This site on the HutD protein from Oxalobacteraceae posed a problem of mixed chemistry. Its strands and loops place leucine and alanine side chains, which favor burial, beside serine, glutamine, aspartate and backbone groups, which need water or hydrogen-bond partners. A binder has to accommodate both kinds within a small area.

Target sequence: MATFIPHECQRAAPWKNGGGSTTEIAIAPLGAGFDDFDWRISLATITASGPFSSFPGIDRSLMLVDGDNVQLTLDGTRKVLLNAAQPMLWFPGEAAVVAQVKGATTDFNVMTRRDRCRHQLEKITAPGKLARRSTATLLFVAGDGSVLARGGEQQFALARYDALLLDADDAQEWRLDALQRTAVFRVDLFI

Starting minibinder, 92 residues: MYRISLEPLSDETSRLTIEYPDPDGGRREREEFEIPTDTAERWRRKYGDFLDRELSEEQFDALVGLIIADILQQPRSSGELLEFLEEYLASR

In silico complex, binder last:
Amino acid sequence: MATFIPHECQRAAPWKNGGGSTTEIAIAPLGAGFDDFDWRISLATITASGPFSSFPGIDRSLMLVDGDNVQLTLDGTRKVLLNAAQPMLWFPGEAAVVAQVKGATTDFNVMTRRDRCRHQLEKITAPGKLARRSTATLLFVAGDGSVLARGGEQQFALARYDALLLDADDAQEWRLDALQRTAVFRVDLFI
Amino acid sequence: MYRISLEPLSDETSRLTIEYPDPDGGRREREEFEIPTDTAERWRRKYGDFLDRELSEEQFDALVGLIIADILQQPRSSGELLEFLEEYLASR
Repeated sequence: MATFIPHECQRAAPWKNGGGSTTEIAIAPLGAGFDDFDWRISLATITASGPFSSFPGIDRSLMLVDGDNVQLTLDGTRKVLLNAAQPMLWFPGEAAVVAQVKGATTDFNVMTRRDRCRHQLEKITAPGKLARRSTATLLFVAGDGSVLARGGEQQFALARYDALLLDADDAQEWRLDALQRTAVFRVDLFI
Repeated sequence: MYRISLEPLSDETSRLTIEYPDPDGGRREREEFEIPTDTAERWRRKYGDFLDRELSEEQFDALVGLIIADILQQPRSSGELLEFLEEYLASR
């Protein structure tokens, strides 16, 4: 059975340094903490410039969802600007990352424990179709629109920032319908 | 012409109007349903940019599908509207 994850049930937790907040979308295994998750997907709001926490042994992808841009300085030397033209960055969790923002941004974050799991993060567009290629697939409505997801005998109405988690028992082929072109983030999780 | 419209009738009930062309070249079909006003307000929040206006056939069918899914996700949902919408999509 696919798991519907409505945005209204996702709770933000502020960062210790006060520079943002994180809303957990999904984690595996359920009930895992920061030291023992296999994978974790979250939505972060960065409201002030400052450092990211370090996550040794974790591979990360970060994709800009809302806001103008965020500059990331990795290991004190490499600068990357995330914006509409270049919205995504993959980086190892060991990297020392400092974010610089002028206005708040909302950023989609995928973390996988390197020796247990891998991920691919892709921006797709509804309406469209997808064929699954992994043990778990997460769909996240990033755009400002509603998406109807259909697979097998299941269907879900997804609004902005809702997610749908597909596991091994769920349909392999899904159809996404929409009233207008709507950005959807697809996470493939390989375990 | 394809259109789905919401009009308040009272604090408790609202009118849903569904208009679409007769595929056999007849007059336009027009169906009306009464729904709870809090349901209408929820659909206005979710789909408001596509209510009370002409839609393409693809947009109309997608909106019907979204409404069906929304009804089925609610506890205690049933009735003439759901049966009508499901029959409409099955005939497409």

All structures and binding effects were evaluated in silico with a model, and none was measured.

The starting design, which served as the current lead at the outset, met the target mainly through L63, L66, A69 and Q73 on its second helix. Binder Y47 on helix 1 and F50 in the following loop added further contacts.

## Variant 1: Q59E

Binder Q59, on helix 2, only grazed target L179. With glutamate in its place, predicted affinity fell sharply, and the edit was dropped. The variant could not be placed reliably on the target. Glutamate is close to glutamine in shape, so the negative charge was the likely cause, perhaps because target D177 lies in the same patch.

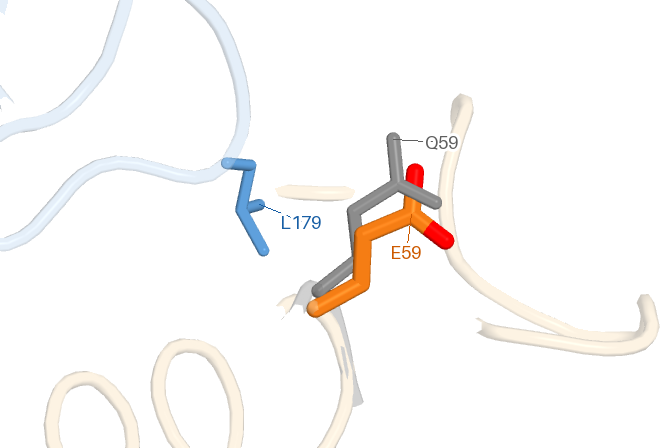
Q59E beside target L179, with the old side chain in gray, the new one in orange and the target in blue. Here and below, any dashes link polar atoms that lie close in one sampled model; the discussion ignores those that don't recur across predictions.

## Variant 2: L66K

Lysine replaced binder L66, a helix 2 residue seated against target S146, L148, A157 and L179. The calculation strongly disfavored this variant, and the current lead stood. No dependable binding geometry emerged, probably because a largely nonpolar patch cannot repay the cost of stripping water from a charged amine.

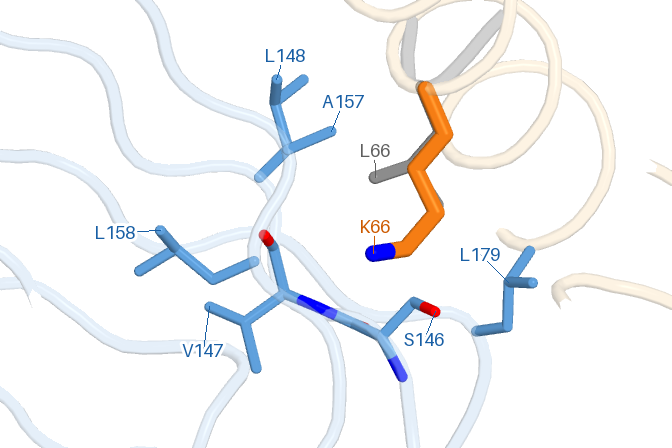
L66K laid onto the earlier design's pose, with target S146, V147, L148, A157, L158 and L179.

## Variant 3: F50Y

This edit added a hydroxyl to binder F50, the loop residue resting on target L179 and Q180. The variant ranked lower and was set aside. Its placement was uncertain, although one plausible reading was that the hydroxyl lacked room or a polar partner beside the target leucine.

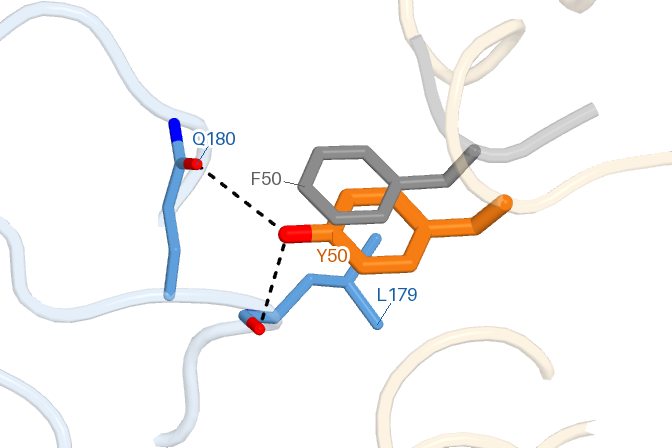
F50Y with target L179 and Q180.

## Variant 4: Y47F and L82R

Binder Y47 lay against target S146, whereas binder L82, on helix 3, had no consistent target contact. When they became phenylalanine and arginine, computed binding went down, and neither edit was kept. The model gave no trustworthy complex. The lost hydroxyl may have mattered, or arginine may have disturbed the binder's own packing, but the two effects could not be separated.

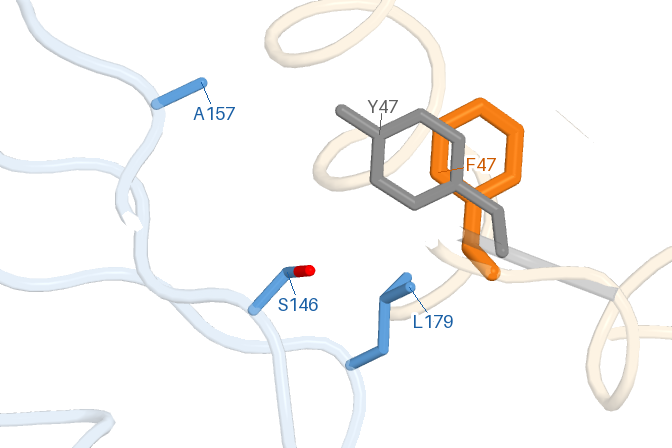
Y47F laid onto the earlier design's pose, with target S146, A157 and L179.

## Variant 5: I68A

Binder I68, on helix 2, brushed target Q155 and was shortened to alanine. Predicted affinity rose substantially, making this variant the current lead. A68 had the same marginal contact, so the contacts did not explain the gain. Alanine favors helices more than the beta-branched isoleucine does, and it may have steadied the main binding helix.

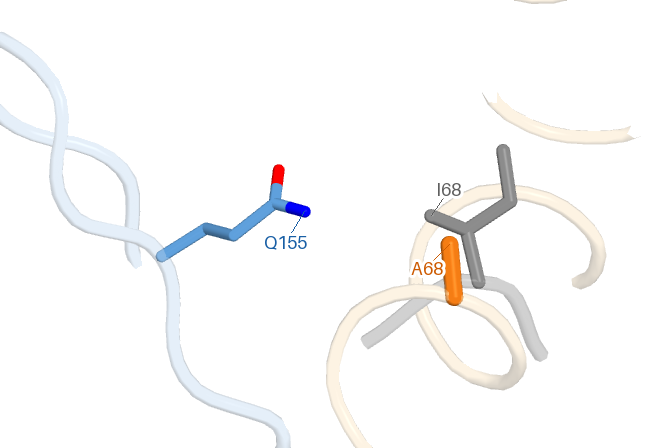
I68A next to target Q155.

## Variant 6: I71M

Methionine was substituted for binder I71, a helix 2 residue with no persistent partner on the target. The variant ranked higher and became the current lead, now carrying I68A and I71M. M71 made no steady contact either. Any benefit was presumably indirect, through helix stability or packing within the binder.

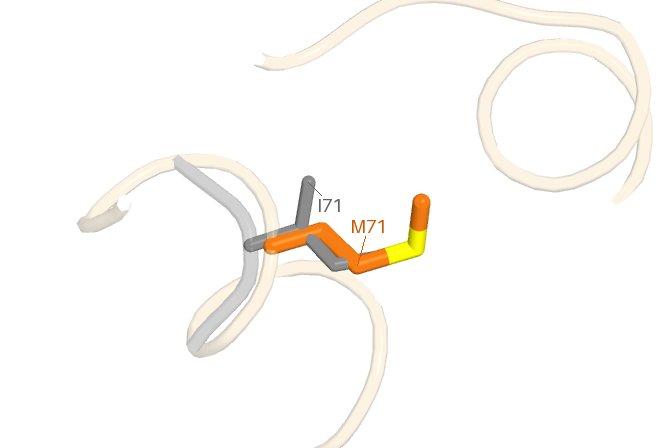
I71M, with no target residue near enough to be drawn.

## Variant 7: Y47E and L66A

Glutamate replaced binder Y47 beside target S146, and alanine replaced binder L66 over target S146, L148, A157 and L179. The pair was predicted to be very harmful and was discarded. No reliable pose remained. Both edits removed nonpolar surface and one added a charge, so either could have driven the loss.

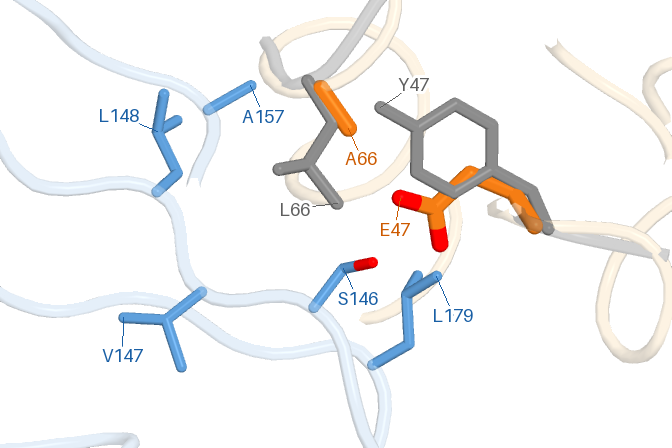
L66A and Y47E laid onto the earlier design's pose, with target S146, V147, L148, A157 and L179.

## Variant 8: L66F

Here binder L66, in contact with target S146, L148, A157 and L179, was enlarged to phenylalanine. Computed binding went down steeply, and leucine was retained. The ring kept those partners and added target V147. Binder D61 formed a salt bridge with target R175, and binder A62 met target D177 and A178. However, binder Y47, F50 and A69 lost their respective contacts with target S146, Q180 and Q155. The bulkier side chain apparently shifted the binder at its neighbors' expense.

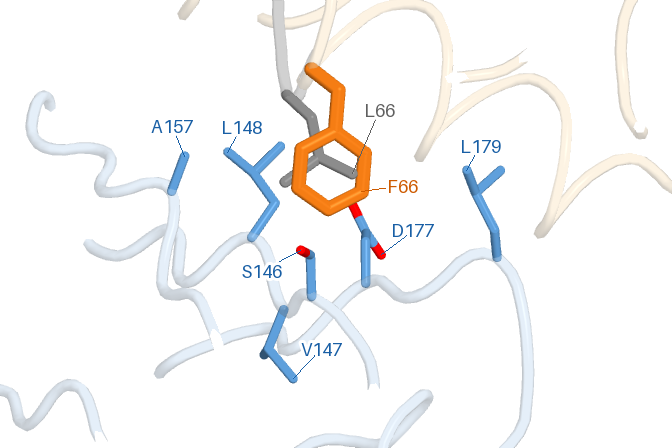
L66F among target S146, V147, L148, A157, D177 and L179.

## Variant 9: K46R and A62I

Binder K46, on helix 1, skimmed target S146, while binder A62, on helix 2, was just within reach of target L148, D177, A178 and L179. Changing them to arginine and isoleucine was strongly favored by the calculation, and both edits joined the current lead.

R46 now rested on target A159, and I62 fitted against target D177, A178 and L179. Binder Q59 settled onto target L179 and binder Q73 onto target F156, while binder F50 lost target Q180 and binder L72 eased away from target Q155. Isoleucine plausibly filled space that alanine had left open, but neither edit was tested alone, so the gain belonged to the pair.

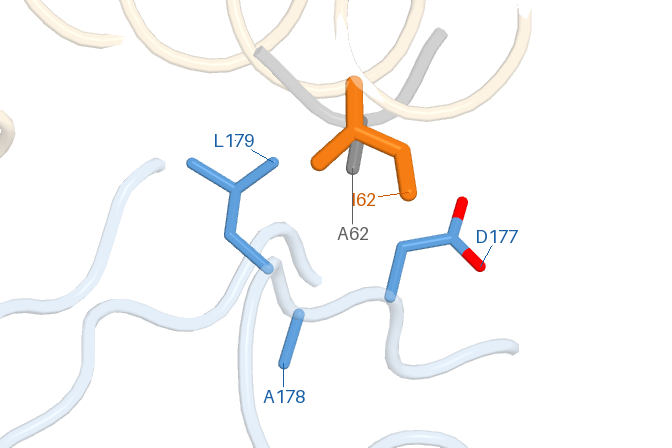
A62I with target D177, A178 and L179.

## Variant 10: I62W

Tryptophan took the place of binder I62, which covered target D177, A178 and L179. This variant ranked far lower than the current lead and went no further. W62 also reached target S146 and L148, binder E58 met target L179, and binder R46 gained a hydrogen bond to the target A157 backbone and a salt bridge with target D162. Meanwhile, binder Y47 left target S146, and binder Q59 and L63 left target L179. The indole was probably too large to share the surface with them.

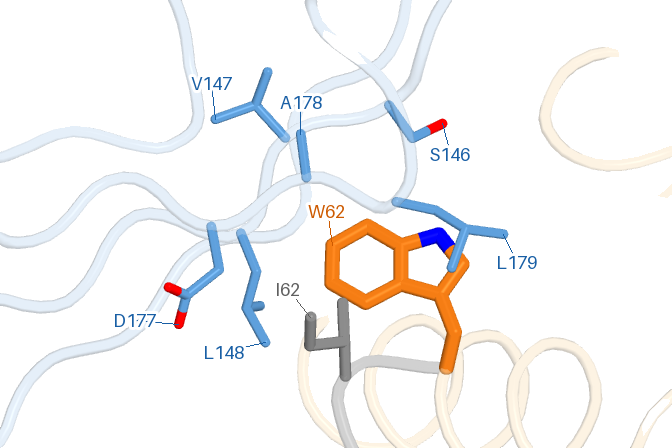
I62W with target S146, V147, L148, D177, A178 and L179.

## Variant 11: L66V

Binder L66, spanning target S146, L148, A157 and L179, was trimmed to valine. A large fall in predicted affinity ruled the edit out. V66 made only glancing contact with target L148 and A157, and new salt bridges from binder R46 to target E8 and D162 did not compensate. Valine seemed too short, which, taken with the phenylalanine result, suggested that shape mattered here as well as hydrophobicity.

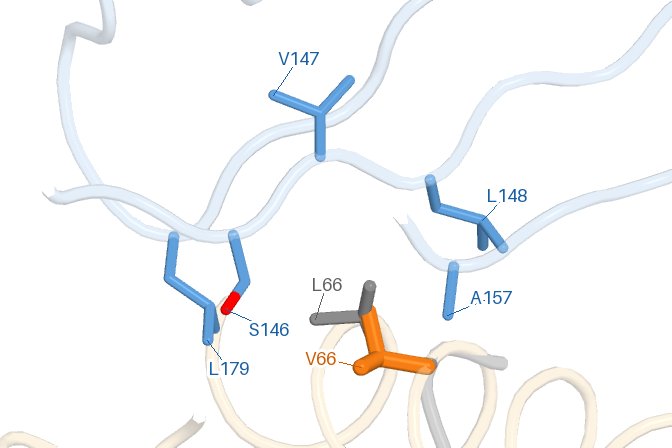
L66V facing target S146, V147, L148, A157 and L179.

## Variant 12: Q59F

In the current lead, binder Q59 leaned on target L179. Exchanging it for phenylalanine left computed binding about level, and glutamine stayed. F59 touched the same leucine, so the extra nonpolar surface appeared to offer little at this position.

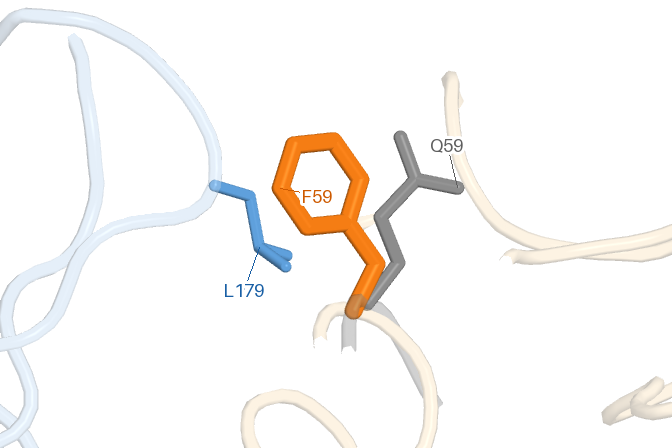
Q59F beside target L179.

## Variant 13: L63E

Binder L63, another helix 2 neighbor of target L179, became glutamate. The edit was predicted to be harmful and was not carried forward. E63 scarcely reached target L179, and binder L66 lost its contact with that residue too. Salt bridges appeared from binder R42 to target E8 and from binder R46 to target D162, along with a backbone hydrogen bond between binder R46 and target S146. These polar gains apparently could not replace the nonpolar cover over the target leucine.

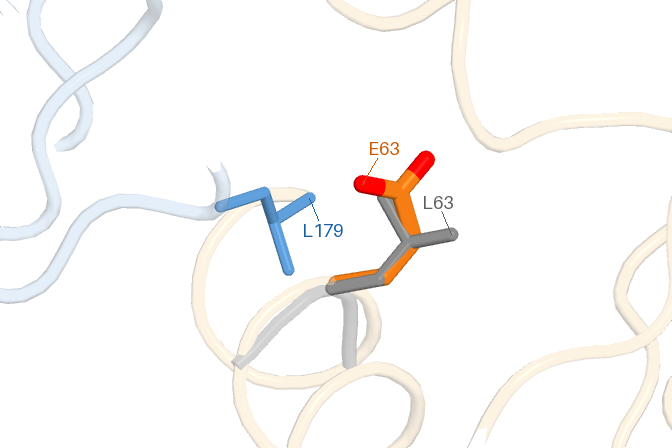
L63E next to target L179.

## Variant 14: Q59A

Binder Q59, lying against target L179, was cut back to alanine. The edit was predicted to be harmless but brought no gain, so the current lead was unchanged. A59 retained only a faint contact with the leucine. Since both small and large neutral residues were tolerated, charge remained the likeliest explanation for the earlier glutamate result, although that edit was made on the starting design.

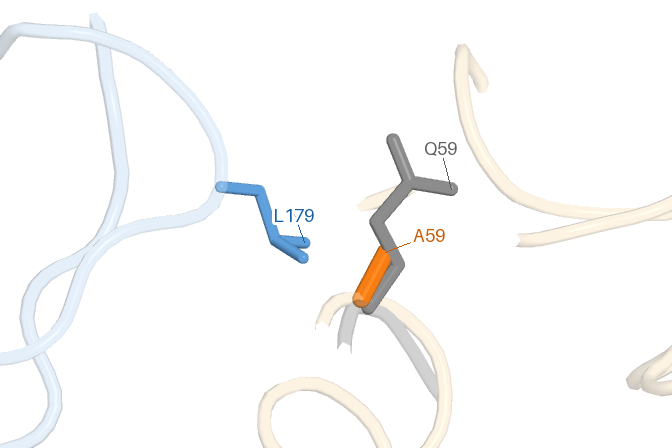
Q59A with target L179.

## Variant 15: A69K

Lysine was introduced at binder A69, which sat on helix 2 against the target strand residues Q155, F156 and A157. Predicted affinity fell, and alanine was kept. The binder adopted a different pose, in which K69 had no stable target contact. The helix probably approached the strand too closely to admit a long, charged side chain.

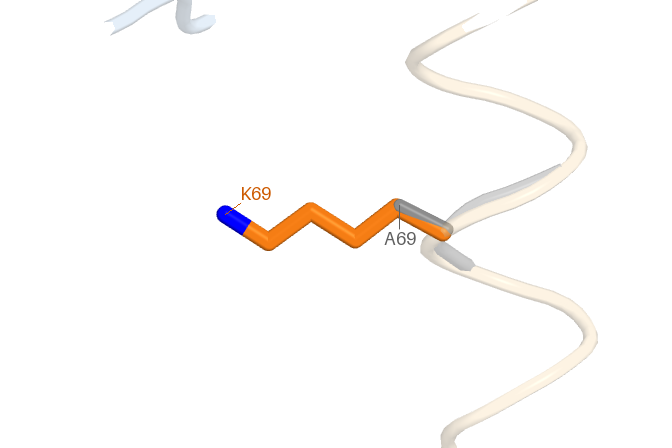
A69K, with the old binder laid onto the new pose and no target residue near enough to be drawn.

## Variant 16: L66Q and A69L

Glutamine replaced binder L66, which touched target S146, L148, A157 and L179, and leucine replaced binder A69, which touched target Q155, F156 and A157. The combination ranked much lower and was rejected. In an altered pose, Q66 hydrogen-bonded to the backbone of target Q155 and A157 and lay against target F156, while L69 found no lasting partner. Polarity at binder position 66, bulk at 69, or both may have displaced the helix.

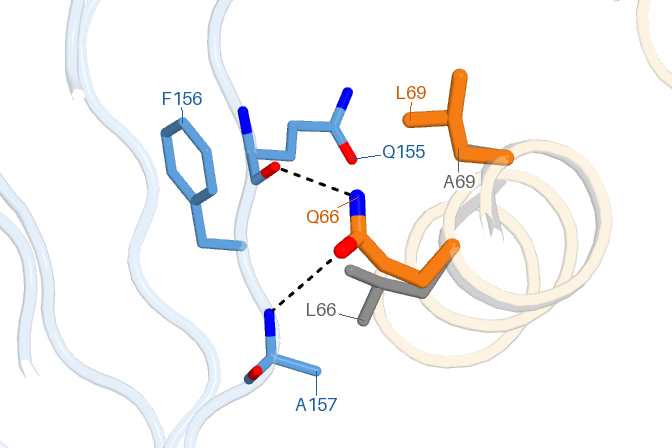
L66Q and A69L with target Q155, F156 and A157, the old binder laid onto the new pose.

## Variant 17: F50L and Q73A

Binder F50 contacted target L179, while binder Q73 lay against target F4, F156 and A157 and hydrogen-bonded to the A157 backbone. With leucine and alanine in these respective positions, computed binding went down markedly, and the current lead held. L50 still met target L179, but binder L63 and L66 no longer did, and A73 kept only target F4. Losing the hydrogen bond was a plausible cause, though the smaller loop residue could also have contributed.

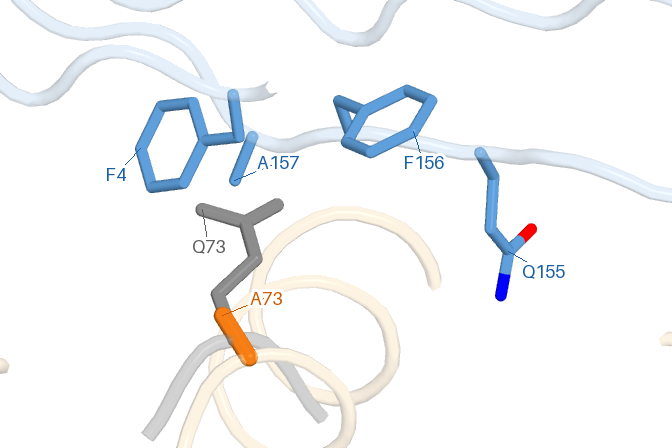
Q73A with target F4, Q155, F156 and A157.

## Variant 18: F50L and L72P

Leucine again replaced binder F50 beside target L179, this time with proline at binder L72, a helix 2 residue in light contact with target Q155. The calculation heavily disfavored the pair, and neither edit was adopted. L50 stayed on the target leucine, and P72 had no regular contact. Binder I62 lost target A178, and binder Q73 lost its packing against target F156 and A157. Proline lacks a backbone amide hydrogen and may have distorted the helix, but the share due to F50L remained unknown.

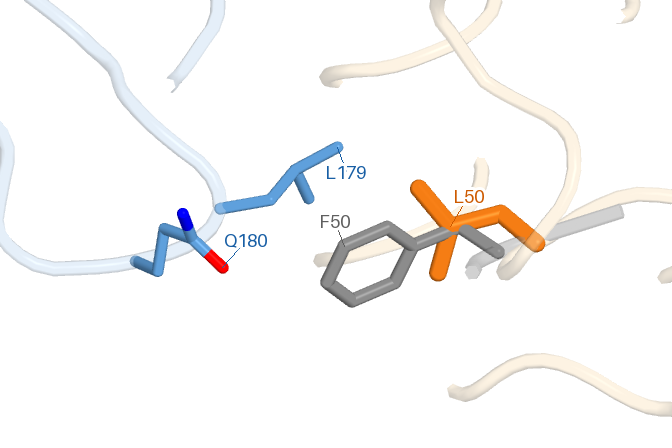
F50L with target L179 and Q180.

## The final design and what the site favored

Variant 9 was the best overall. It carried K46R, A62I, I68A and I71M, ranked far higher than the start, and had a confidently predicted interface.

Final sequence: MYRISLEPLSDETSRLTIEYPDPDGGRREREEFEIPTDTAERWRRRYGDFLDRELSEEQFDILVGLIAADMLQQPRSSGELLEFLEEYLASR

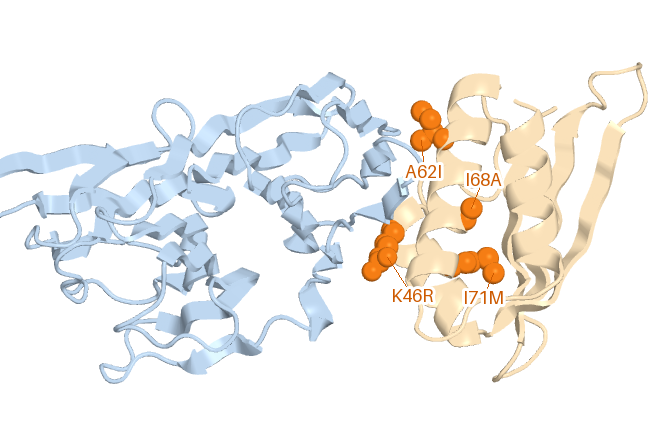
The whole final complex, with the target in pale blue, the binder in pale orange and the side chains that differ from the start as orange spheres.

The predictions favored a helix presenting closely fitted nonpolar side chains to target L148, A157 and L179. Binder position 66 was central, and leucine there outranked the shorter, larger and charged replacements tested alone. Binder F50, I62 and L63 completed the cover around target L179, with phenylalanine preferred to tyrosine, isoleucine to tryptophan, and leucine to glutamate. Binder position 59 accepted neutral residues of very different sizes.

Along the target strand from Q155 to A157, the favored arrangement was a small alanine at binder position 69 and a glutamine at 73 that could hydrogen-bond to the backbone. Binder R46 and Y47 flanked the interface at target A159 and S146, although their individual contributions, like that of Q73, were not isolated. Binder A68 and M71 raised predicted affinity with little or no direct contact.

The calculations argued against charge at binder positions 59, 63, 66 and 69, oversized rings at 62 and 66, and probably proline within helix 2. Added salt bridges did not rescue computed binding in any variant that had lost part of this close packing.